# Mutational analysis of a minibinder against a PAAR motif-containing protein

Target, a PAAR motif-containing protein from Burkholderiaceae: MAKLMALKGNATTTGGRVQDGEELDLDHGQPYTYHLARASYGRCGQSGPILGTAFTWSVGKTHGVLDGDIVQCACPHGENRVIAQSTFYYNTP

Starting design, a minibinder of 63 residues: SKKIRVREYDENGNLVSSLEGPASDVEQAKELARHSDTLHEEGYRAEIVLIDGEDEKVIAILQ

In silico complex, binder last:
């Protein structure tokens, strides 16, 4: 049930990257990313907002992003999901 | 191995969020709690809990 929190620079399942993070919230110097932050789609060059699901943990002005959270994108090459690689897990209540 | 947990409670004492990581990251856990915008809301608090097998010890409280 626990899932890793995601960071700026984490990969996505299509070879993209999380592009934004909250510079005040760091995991060993790497910012935690947040709901509606941008991530790229590796196969089409587009970027779109991450739909974060760590609803109860705030990051910046929104909430955190978990492993597997979807990146909204108009690319025709299938789903794009964050691959989270922080050191902290979020526990779903 | 030892773990560290950050527990956030709302103004009514309900557990609303929990993060968990390796015990070597105690200072990082404290920084996460300090920078949480949710913690700055009135009545919210966070506990930093050291877990060693079955033993749990609250080592910091942030409000």
């Amino acid at each position: 049930m626990a899932k890793l929190m995601a960071l700026k620079g984490n990969a996505t399942t299509t070879g993209g990257r999380v592009q934004d993070g909250e510079e005040l919230d760091l995991d060993h110097g790497q910012p935690y990313t947040y709901h509606l932050a941008r991530a790229s789609y590796g196969r089409c060059g587009q970027s779109g907002p991450i739909l974060g699901t760590a609803f109860t943990w705030s990051v910046g002005k929104t909430h955190g992003v978990l492993d597997g959270d979807i990146v909204q994108c108009a690319c025709p090459h299938g789903e794009n999901r964050v691959i989270a690689q922080s050191t902290f897990y979020y526990n779903t209540p | 191995s030892k773990k560290i947990r950050v527990r956030e409670y709302d103004e009514n004492g309900n557990l609303v969020s929990s993060l968990e990581g390796p015990a070597s990251d105690v200072e990082q856990a404290k920084e996460l709690a300090r920078h949480s915008d949710t913690l700055h809301e009135e009545g919210y608090r966070a506990e930093i809990v050291l877990i060693d097998g079955e033993d749990e010890k609250v080592i910091a409280i942030l409000q």

The site combined a target strand, Tyr89 to Asn91, with neighbouring loops bearing Met5, Leu24 to His28, Tyr32, Thr56 to Ser58, Thr87 and Phe88. In the starting design, the binder's second strand paired with the target strand through backbone hydrogen bonds. Side chains from its first two strands and first helix covered target Trp57 and Phe88, and the loop after that helix reached target Ser58.

All structures and binding outcomes described here were computed, not measured. Each trial was made on the running best, initially the starting design, and its mutations were carried forward only if the prediction improved.

## 1. Leu32His

Binder Leu32, in the first helix, lay against target Tyr32 and Phe88. The Leu32His variant showed a loss of predicted affinity. It could not be placed reliably on the target, but a polar imidazole probably suited this aromatic patch less well than a hydrocarbon side chain.

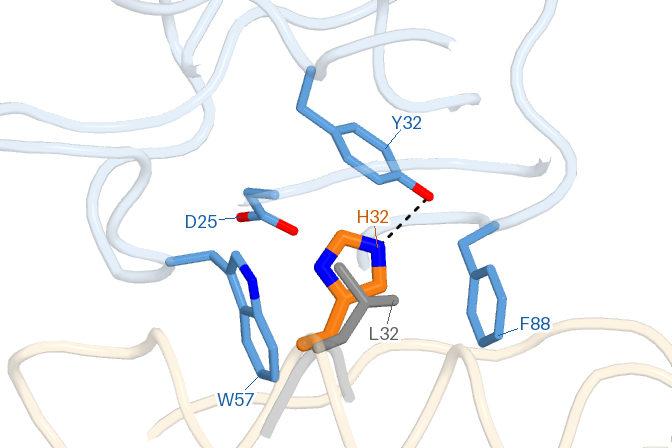
Leu32His, with the old side chain in gray, the new one in orange, and target Asp25, Tyr32, Trp57 and Phe88 in blue. Each close-up shows one of several predicted models, with close polar atoms joined by dashes; a bond that most other predictions lack is treated as absent in the text.

## 2. Ala29Phe

Binder Ala29, in the same helix, rested its methyl group on target Phe88. Owing to Ala29Phe, the modelled complex weakened greatly. No dependable binding geometry emerged. Aromatic rings can stack favorably, but where alanine already reached the target there was probably no room for a ring.

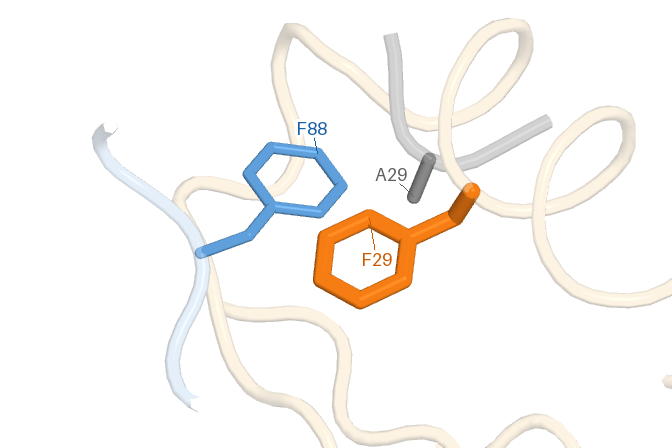
Ala29Phe beside target Phe88.

## 3. Gly21Ala

Binder Gly21, in the second strand, only grazed target Thr87 and Phe88. In a word, the prediction for Gly21Ala was worse. Ala21 packed against both residues, and binder Leu19, Asp25 and Leu32 gained contacts. However, binder Ile4 and Asp25 came away from target Phe88, and binder His35 lost its hydrogen bond to the backbone of target Leu24. The added methyl group apparently shifted the surrounding interface.

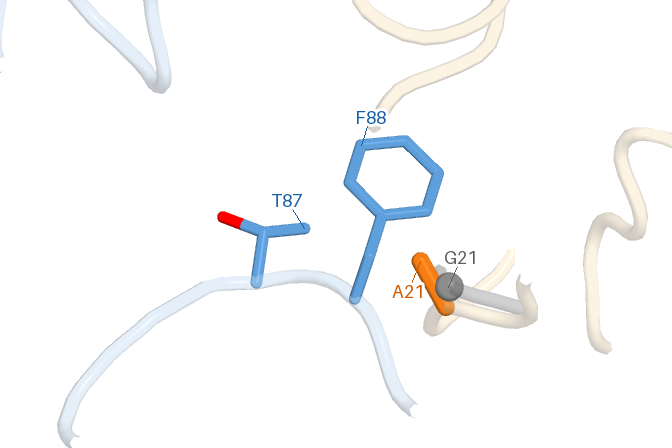
Gly21Ala with target Thr87 and Phe88.

## 4. Ile4Phe/Glu8Gln

In the binder's first strand, Ile4 touched target Phe88 and Glu8 lay against target Trp57. Ile4Phe/Glu8Gln was expected to weaken the complex with the target. The variant's placement was uncertain. Crowding near Phe88 or removal of the charge beside Trp57 could have been responsible, but the two effects were not separated.

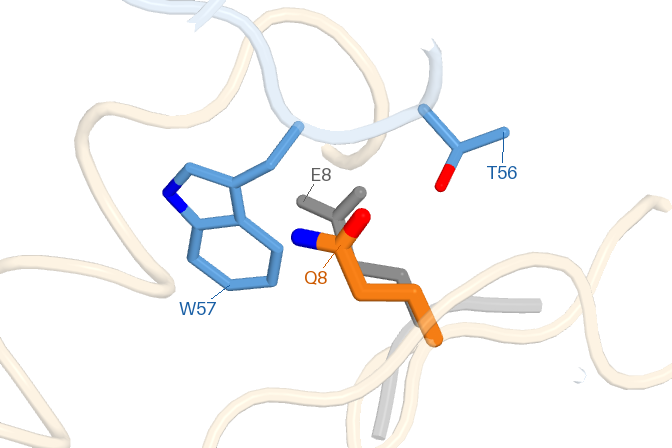
Glu8Gln with target Thr56 and Trp57.

## 5. Leu19His/Ala29Leu

Binder Leu19, in the second strand, sat among target Met5, Trp57 and Tyr90, while binder Ala29 met target Phe88. The Leu19His/Ala29Leu variant showed a large loss of predicted affinity and had no well-defined bound position. Histidine brought polarity into a hydrophobic cluster, and leucine added bulk where phenylalanine had already fared badly. Either could have contributed.

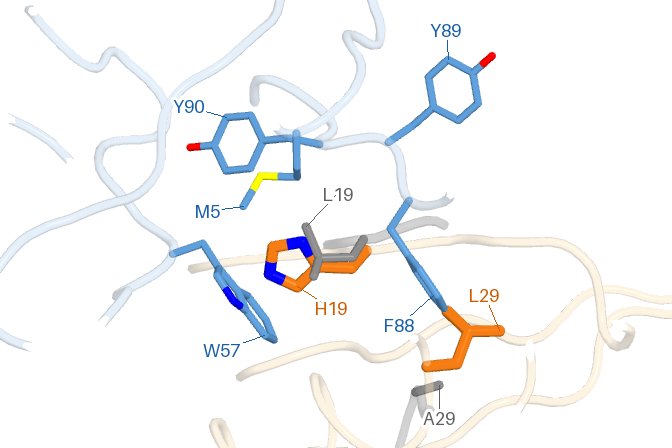
Leu19His/Ala29Leu laid onto the earlier design's pose, with target Met5, Trp57, Phe88, Tyr89 and Tyr90.

## 6. Leu19Glu

This trial changed only binder Leu19, the neighbour of target Met5, Trp57 and Tyr90. Owing to Leu19Glu, the computed complex weakened sharply. New contacts could not be assigned with confidence. Burying a carboxylate without a compensating charge is costly, so the result suggested that this position needed a nonpolar side chain.

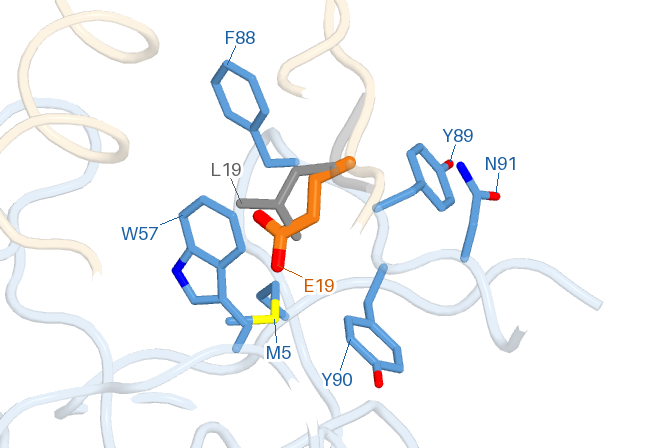
Leu19Glu laid onto the earlier design's pose, with target Met5, Trp57 and Phe88 to Asn91.

## 7. Ser18Gly/Glu20Met

Binder Ser18 and Glu20 formed the strand pairing, their backbones hydrogen-bonding to those of target Asn91 and Tyr89, respectively. Put briefly, the prediction for Ser18Gly/Glu20Met was far worse. No reliable arrangement of the two chains was found. Backbone bonds depend on the strand holding its shape, and flexible glycine may have loosened it, although a contribution from methionine could not be excluded.

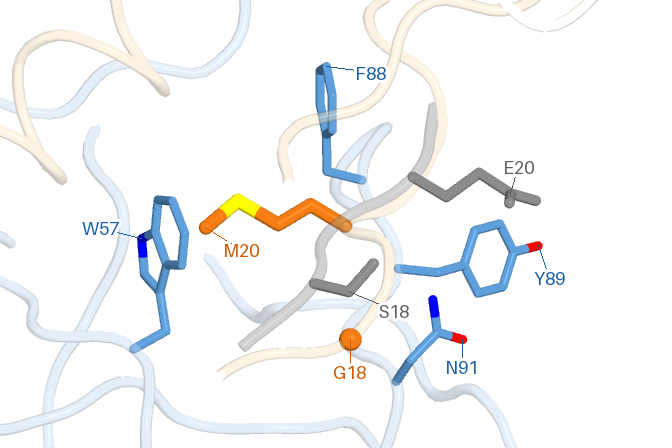
Ser18Gly/Glu20Met laid onto the earlier design's pose, with target Trp57, Phe88, Tyr89 and Asn91.

## 8. Gly21Val

Binder Gly21, in marginal contact with target Thr87 and Phe88, was replaced by a branched residue common in strands. Gly21Val was expected to weaken the complex severely, and the binder's position became uncertain. The penalty grew from alanine to valine, which suggested that glycine's lack of a side chain let the strand sit close to the target.

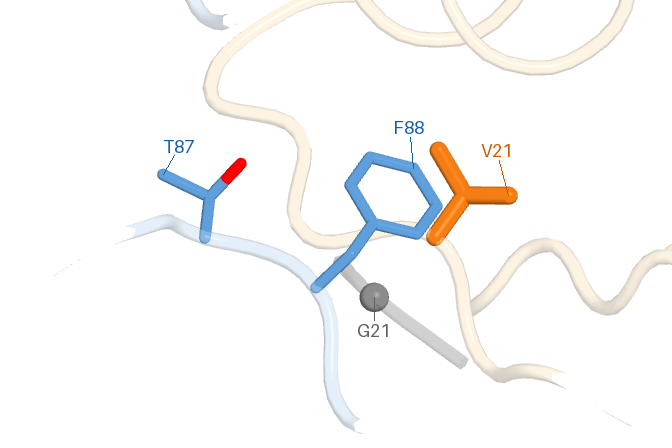
Gly21Val laid onto the earlier design's pose, with target Thr87 and Phe88.

## 9. Ser17Ala/Glu20Arg

In the second strand, binder Ser17 touched and hydrogen-bonded to target Thr56, and binder Glu20 paired with the backbone of target Tyr89. The Ser17Ala/Glu20Arg variant showed a large loss of predicted affinity. One mutation removed a hydroxyl group and the other reversed a charge, but without a trustworthy structure or single variants the cause remained open.

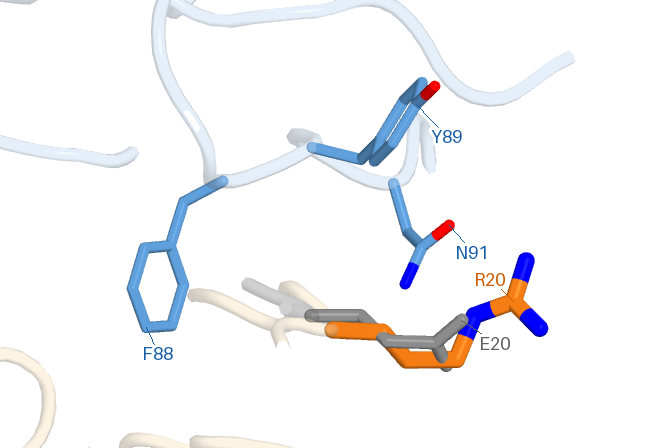
Glu20Arg laid onto the earlier design's pose, with target Phe88, Tyr89 and Asn91.

## 10. Asp37Ile

Binder Asp37, in the loop after the first helix, hydrogen-bonded through its backbone to target Ser58. Owing to Asp37Ile, the modelled complex weakened. Ile37 made no persistent contact, although binder Ser36 now touched target Trp57. Aspartate fits turns more readily than isoleucine does, so the loop may have lost the shape that presented its backbone to Ser58.

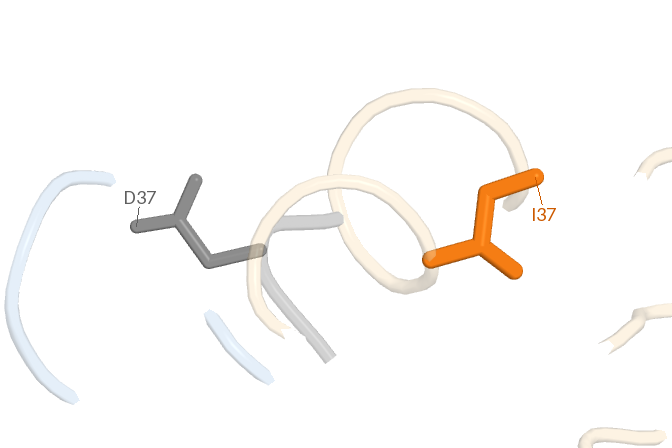
Asp37Ile, with the old binder laid onto the new pose and no target residue near enough to be drawn.

## 11. Ser17Phe/Gln28Phe

Binder Ser17 hydrogen-bonded to target Thr56. Binder Gln28, in the first helix, bonded to target Asp27 and the backbone of target His28, and also touched target Phe88. In short, the prediction for Ser17Phe/Gln28Phe was far worse. No bound geometry could be trusted. Both mutations exchanged hydrogen-bonding groups for bulky rings, making lost polar contacts and crowding plausible causes. The starting design remained the running best.

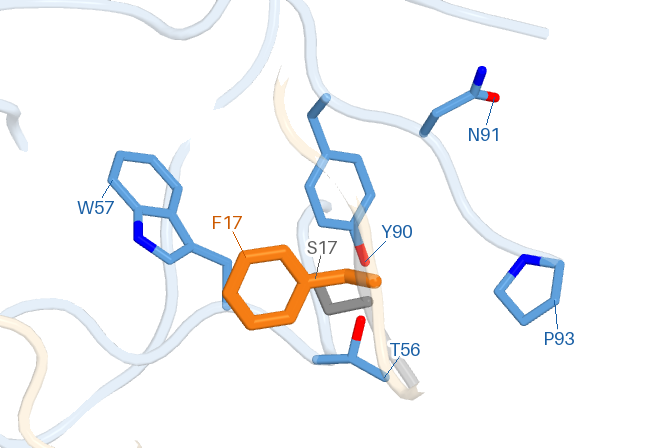
Ser17Phe with target Thr56, Trp57, Tyr90, Asn91 and Pro93.

## 12. Ser36Asp

Binder Ser36, just beyond the first helix, hydrogen-bonded to target Ser58. Ser36Asp was expected to strengthen the complex greatly, and the variant became the running best.

Asp36 bonded to both the side chain and the backbone of target Ser58 while resting against target Trp57. A carboxylate can accept hydrogen bonds from a hydroxyl and a backbone amide at once, which probably anchored the two loops together. Binder Asp37 also gained packing against Ser58, and binder Leu32 against target Asp25. These gains apparently outweighed the loss of packing between binder Ser17 and target Thr56, and the approach of binder Asp25 to the similarly charged target Asp27.

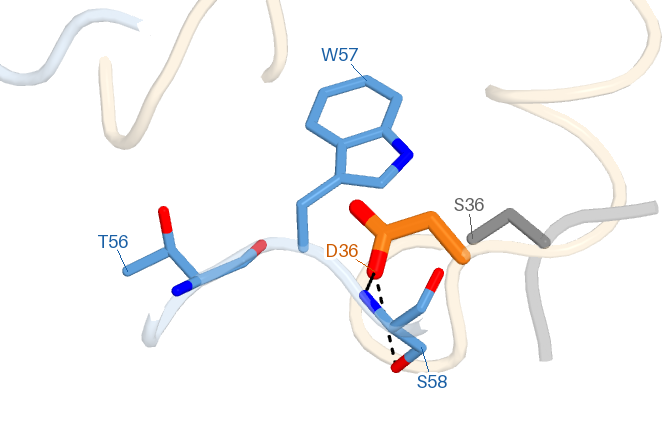
Ser36Asp with target Thr56, Trp57 and Ser58.

## 13. Pro22His/Gln28Asn

Binder Pro22, in the second strand, lay on target Thr87. In the running best, binder Gln28 hydrogen-bonded to target Asp27 and Tyr32 and packed against both, as well as Phe88. The Pro22His/Gln28Asn variant showed a large loss of predicted affinity. His22 had no stable contact, and Asn28 kept the Asp27 bond and Phe88 packing but no longer reached Tyr32. Binder Glu8 also left target Trp57. The shorter amide, the loss of proline's rigid ring, or both may have been responsible.

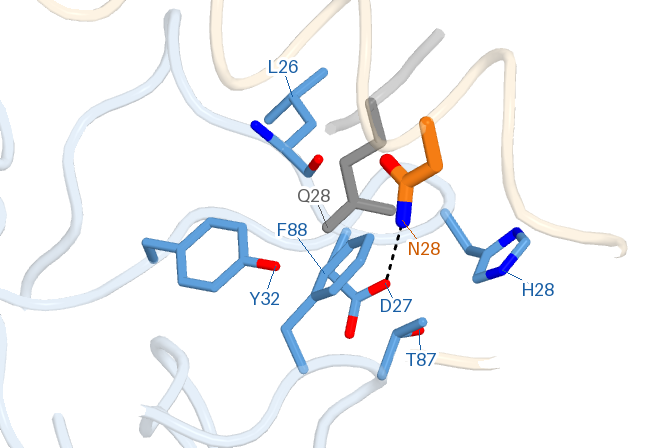
Gln28Asn with target Leu26, Asp27, His28, Tyr32, Thr87 and Phe88.

## 14. Val16Ile/Leu39Ile

Binder Val16, in the second strand, touched target Thr56, whereas binder Leu39, in a loop, had no lasting target contact. Owing to Val16Ile/Leu39Ile, the modelled complex strengthened, and both mutations joined Ser36Asp in the running best.

Ile16 still touched Thr56, and Ile39 still lacked a steady partner. Elsewhere, binder Ser17 gained packing against target Tyr90, and binder Thr38 gained a hydrogen bond to the backbone of Thr56. These conservative changes may have adjusted how the strand and loop sat, but neither could be credited alone.

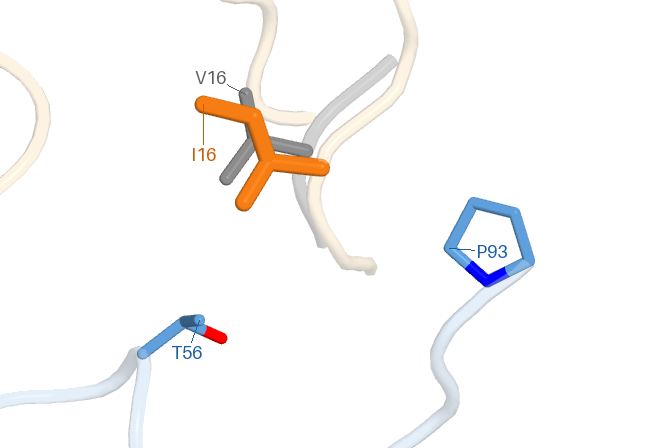
Val16Ile with target Thr56 and Pro93.

## 15. Glu8Asp/Glu20Met

Binder Glu8 lay against target Trp57, and binder Glu20 paired with target Tyr89. Summed up, the prediction for Glu8Asp/Glu20Met was far worse, with no dependable placement on the target. Aspartate may have been too short to cover Trp57. Glu20Met had also featured in the large predicted loss of trial 7, which made it suspect without isolating its effect.

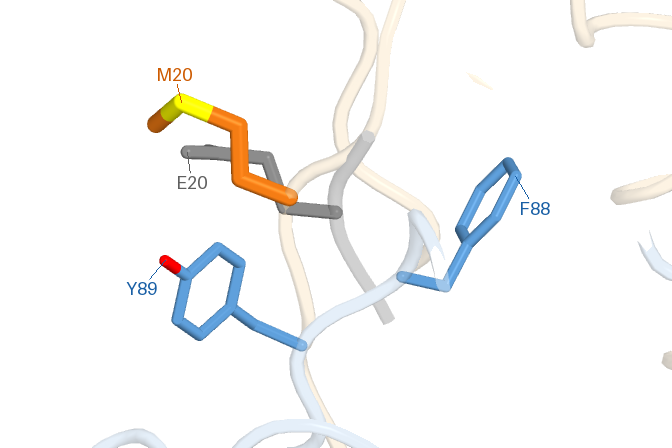
Glu20Met laid onto the earlier design's pose, with target Phe88 and Tyr89.

## 16. Glu20Asp

Binder Glu20, whose backbone bonded to target Tyr89, was shortened with its charge preserved. Glu20Asp was expected to weaken the complex with the target. Asp20 kept the pairing and added a hydrogen bond to target Asn91, and binder Ser17 and Ser18 also gained bonds. However, binder Leu15, Ile16 and Ser17 lost packing against target Pro93, Thr56 and Tyr90, respectively. Aspartate is less suited to strands than glutamate and may have disturbed the fit by more than the new bonds repaid.

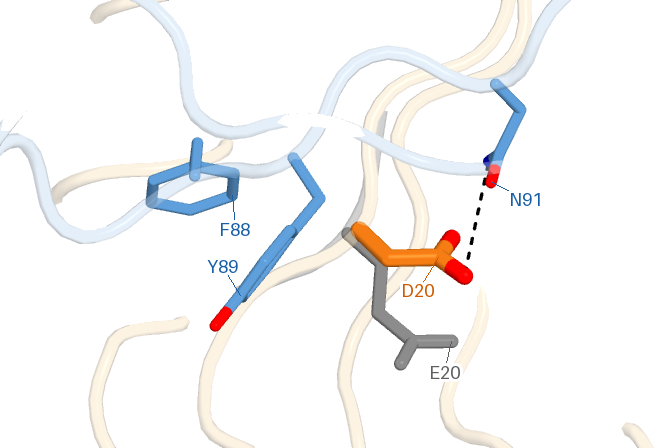
Glu20Asp with target Phe88, Tyr89 and Asn91.

## 17. Leu32Val

In the running best, binder Leu32 touched target Asp25, Tyr32, Trp57 and Phe88, and its backbone hydrogen-bonded to Trp57. The Leu32Val variant showed a large loss of predicted affinity. Val32 retained only the packing against Tyr32 and Trp57. Valine is shorter and less favorable in a helix, so this result and Leu32His together suggested that the position needed leucine's reach and shape as well as its hydrophobicity.

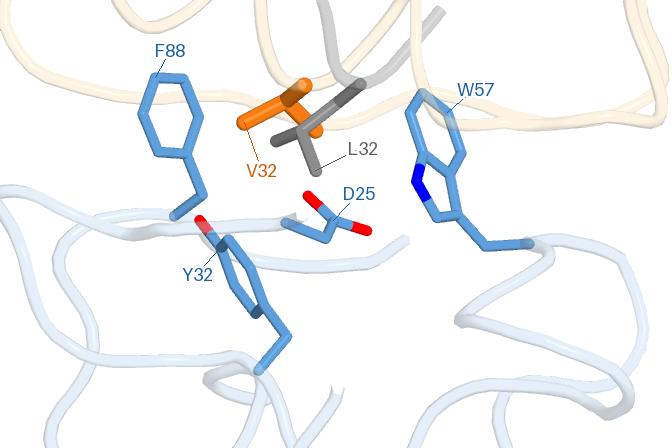
Leu32Val with target Asp25, Tyr32, Trp57 and Phe88.

## 18. Glu8Phe/Asp36Lys

Binder Glu8 and Asp36 both touched target Trp57, and Asp36 also hydrogen-bonded to target Ser58. Owing to Glu8Phe/Asp36Lys, the computed complex weakened greatly. Phe8 still met Trp57, but binder Val6 no longer did, and Lys36 only brushed Ser58. Lysine cannot accept the bonds that aspartate had made, a likely cause, although the ring at position 8 may also have displaced Val6.

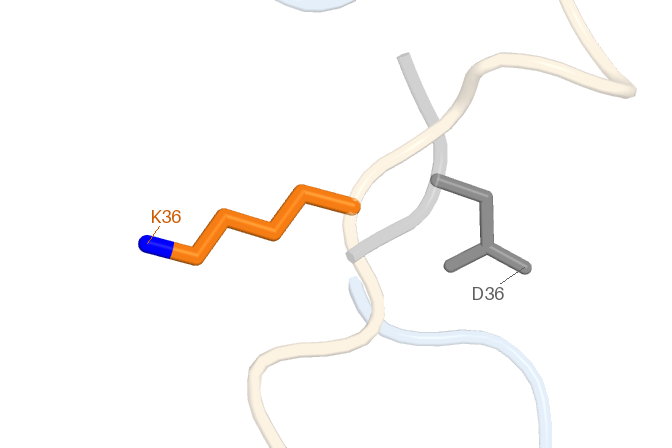
Asp36Lys, with the old binder laid onto the new pose and no target residue within drawing range.

## Final design

The best design came from trial 14 and carried Val16Ile/Ser36Asp/Leu39Ile. It was predicted to bind far better than the starting design, and its interface was modelled with confidence.

Final sequence: SKKIRVREYDENGNLISSLEGPASDVEQAKELARHDDTIHEEGYRAEIVLIDGEDEKVIAILQ

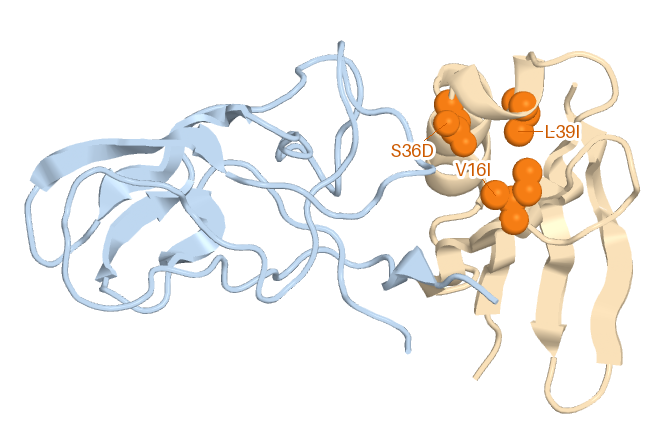
The whole final complex, with the target in pale blue, the binder in pale orange and the side chains changed by Val16Ile/Ser36Asp/Leu39Ile as orange spheres.

## What the predictions favored

The predictions favored a binder strand paired with target Tyr89 and Asn91 through the backbones of positions 20 and 18, supported by closely fitted nonpolar side chains. Leucine suited binder position 19, among target Met5, Trp57 and Tyr90, and position 32, against target Tyr32, Trp57 and Phe88. Beside Phe88, the binder fared best with small residues: glycine at 21 and alanine at 29.

Among polar contacts, the clearest preference was for aspartate at binder position 36, engaging both the side chain and the backbone of target Ser58. Aspartate was also preferred to isoleucine at 37, and glutamate to aspartate at 20. Isoleucines at 16 and 39 were favored as a pair, and the case for keeping binder Ile4, Glu8, Ser17, Ser18, Pro22 and Gln28 rested only on double mutations.

The changes to avoid, according to the predictions, were added bulk at binder positions 21 and 29, a negative charge at 19, a polar or shorter side chain at 32, and residues likely to distort the pairing strand or the loop facing target Ser58.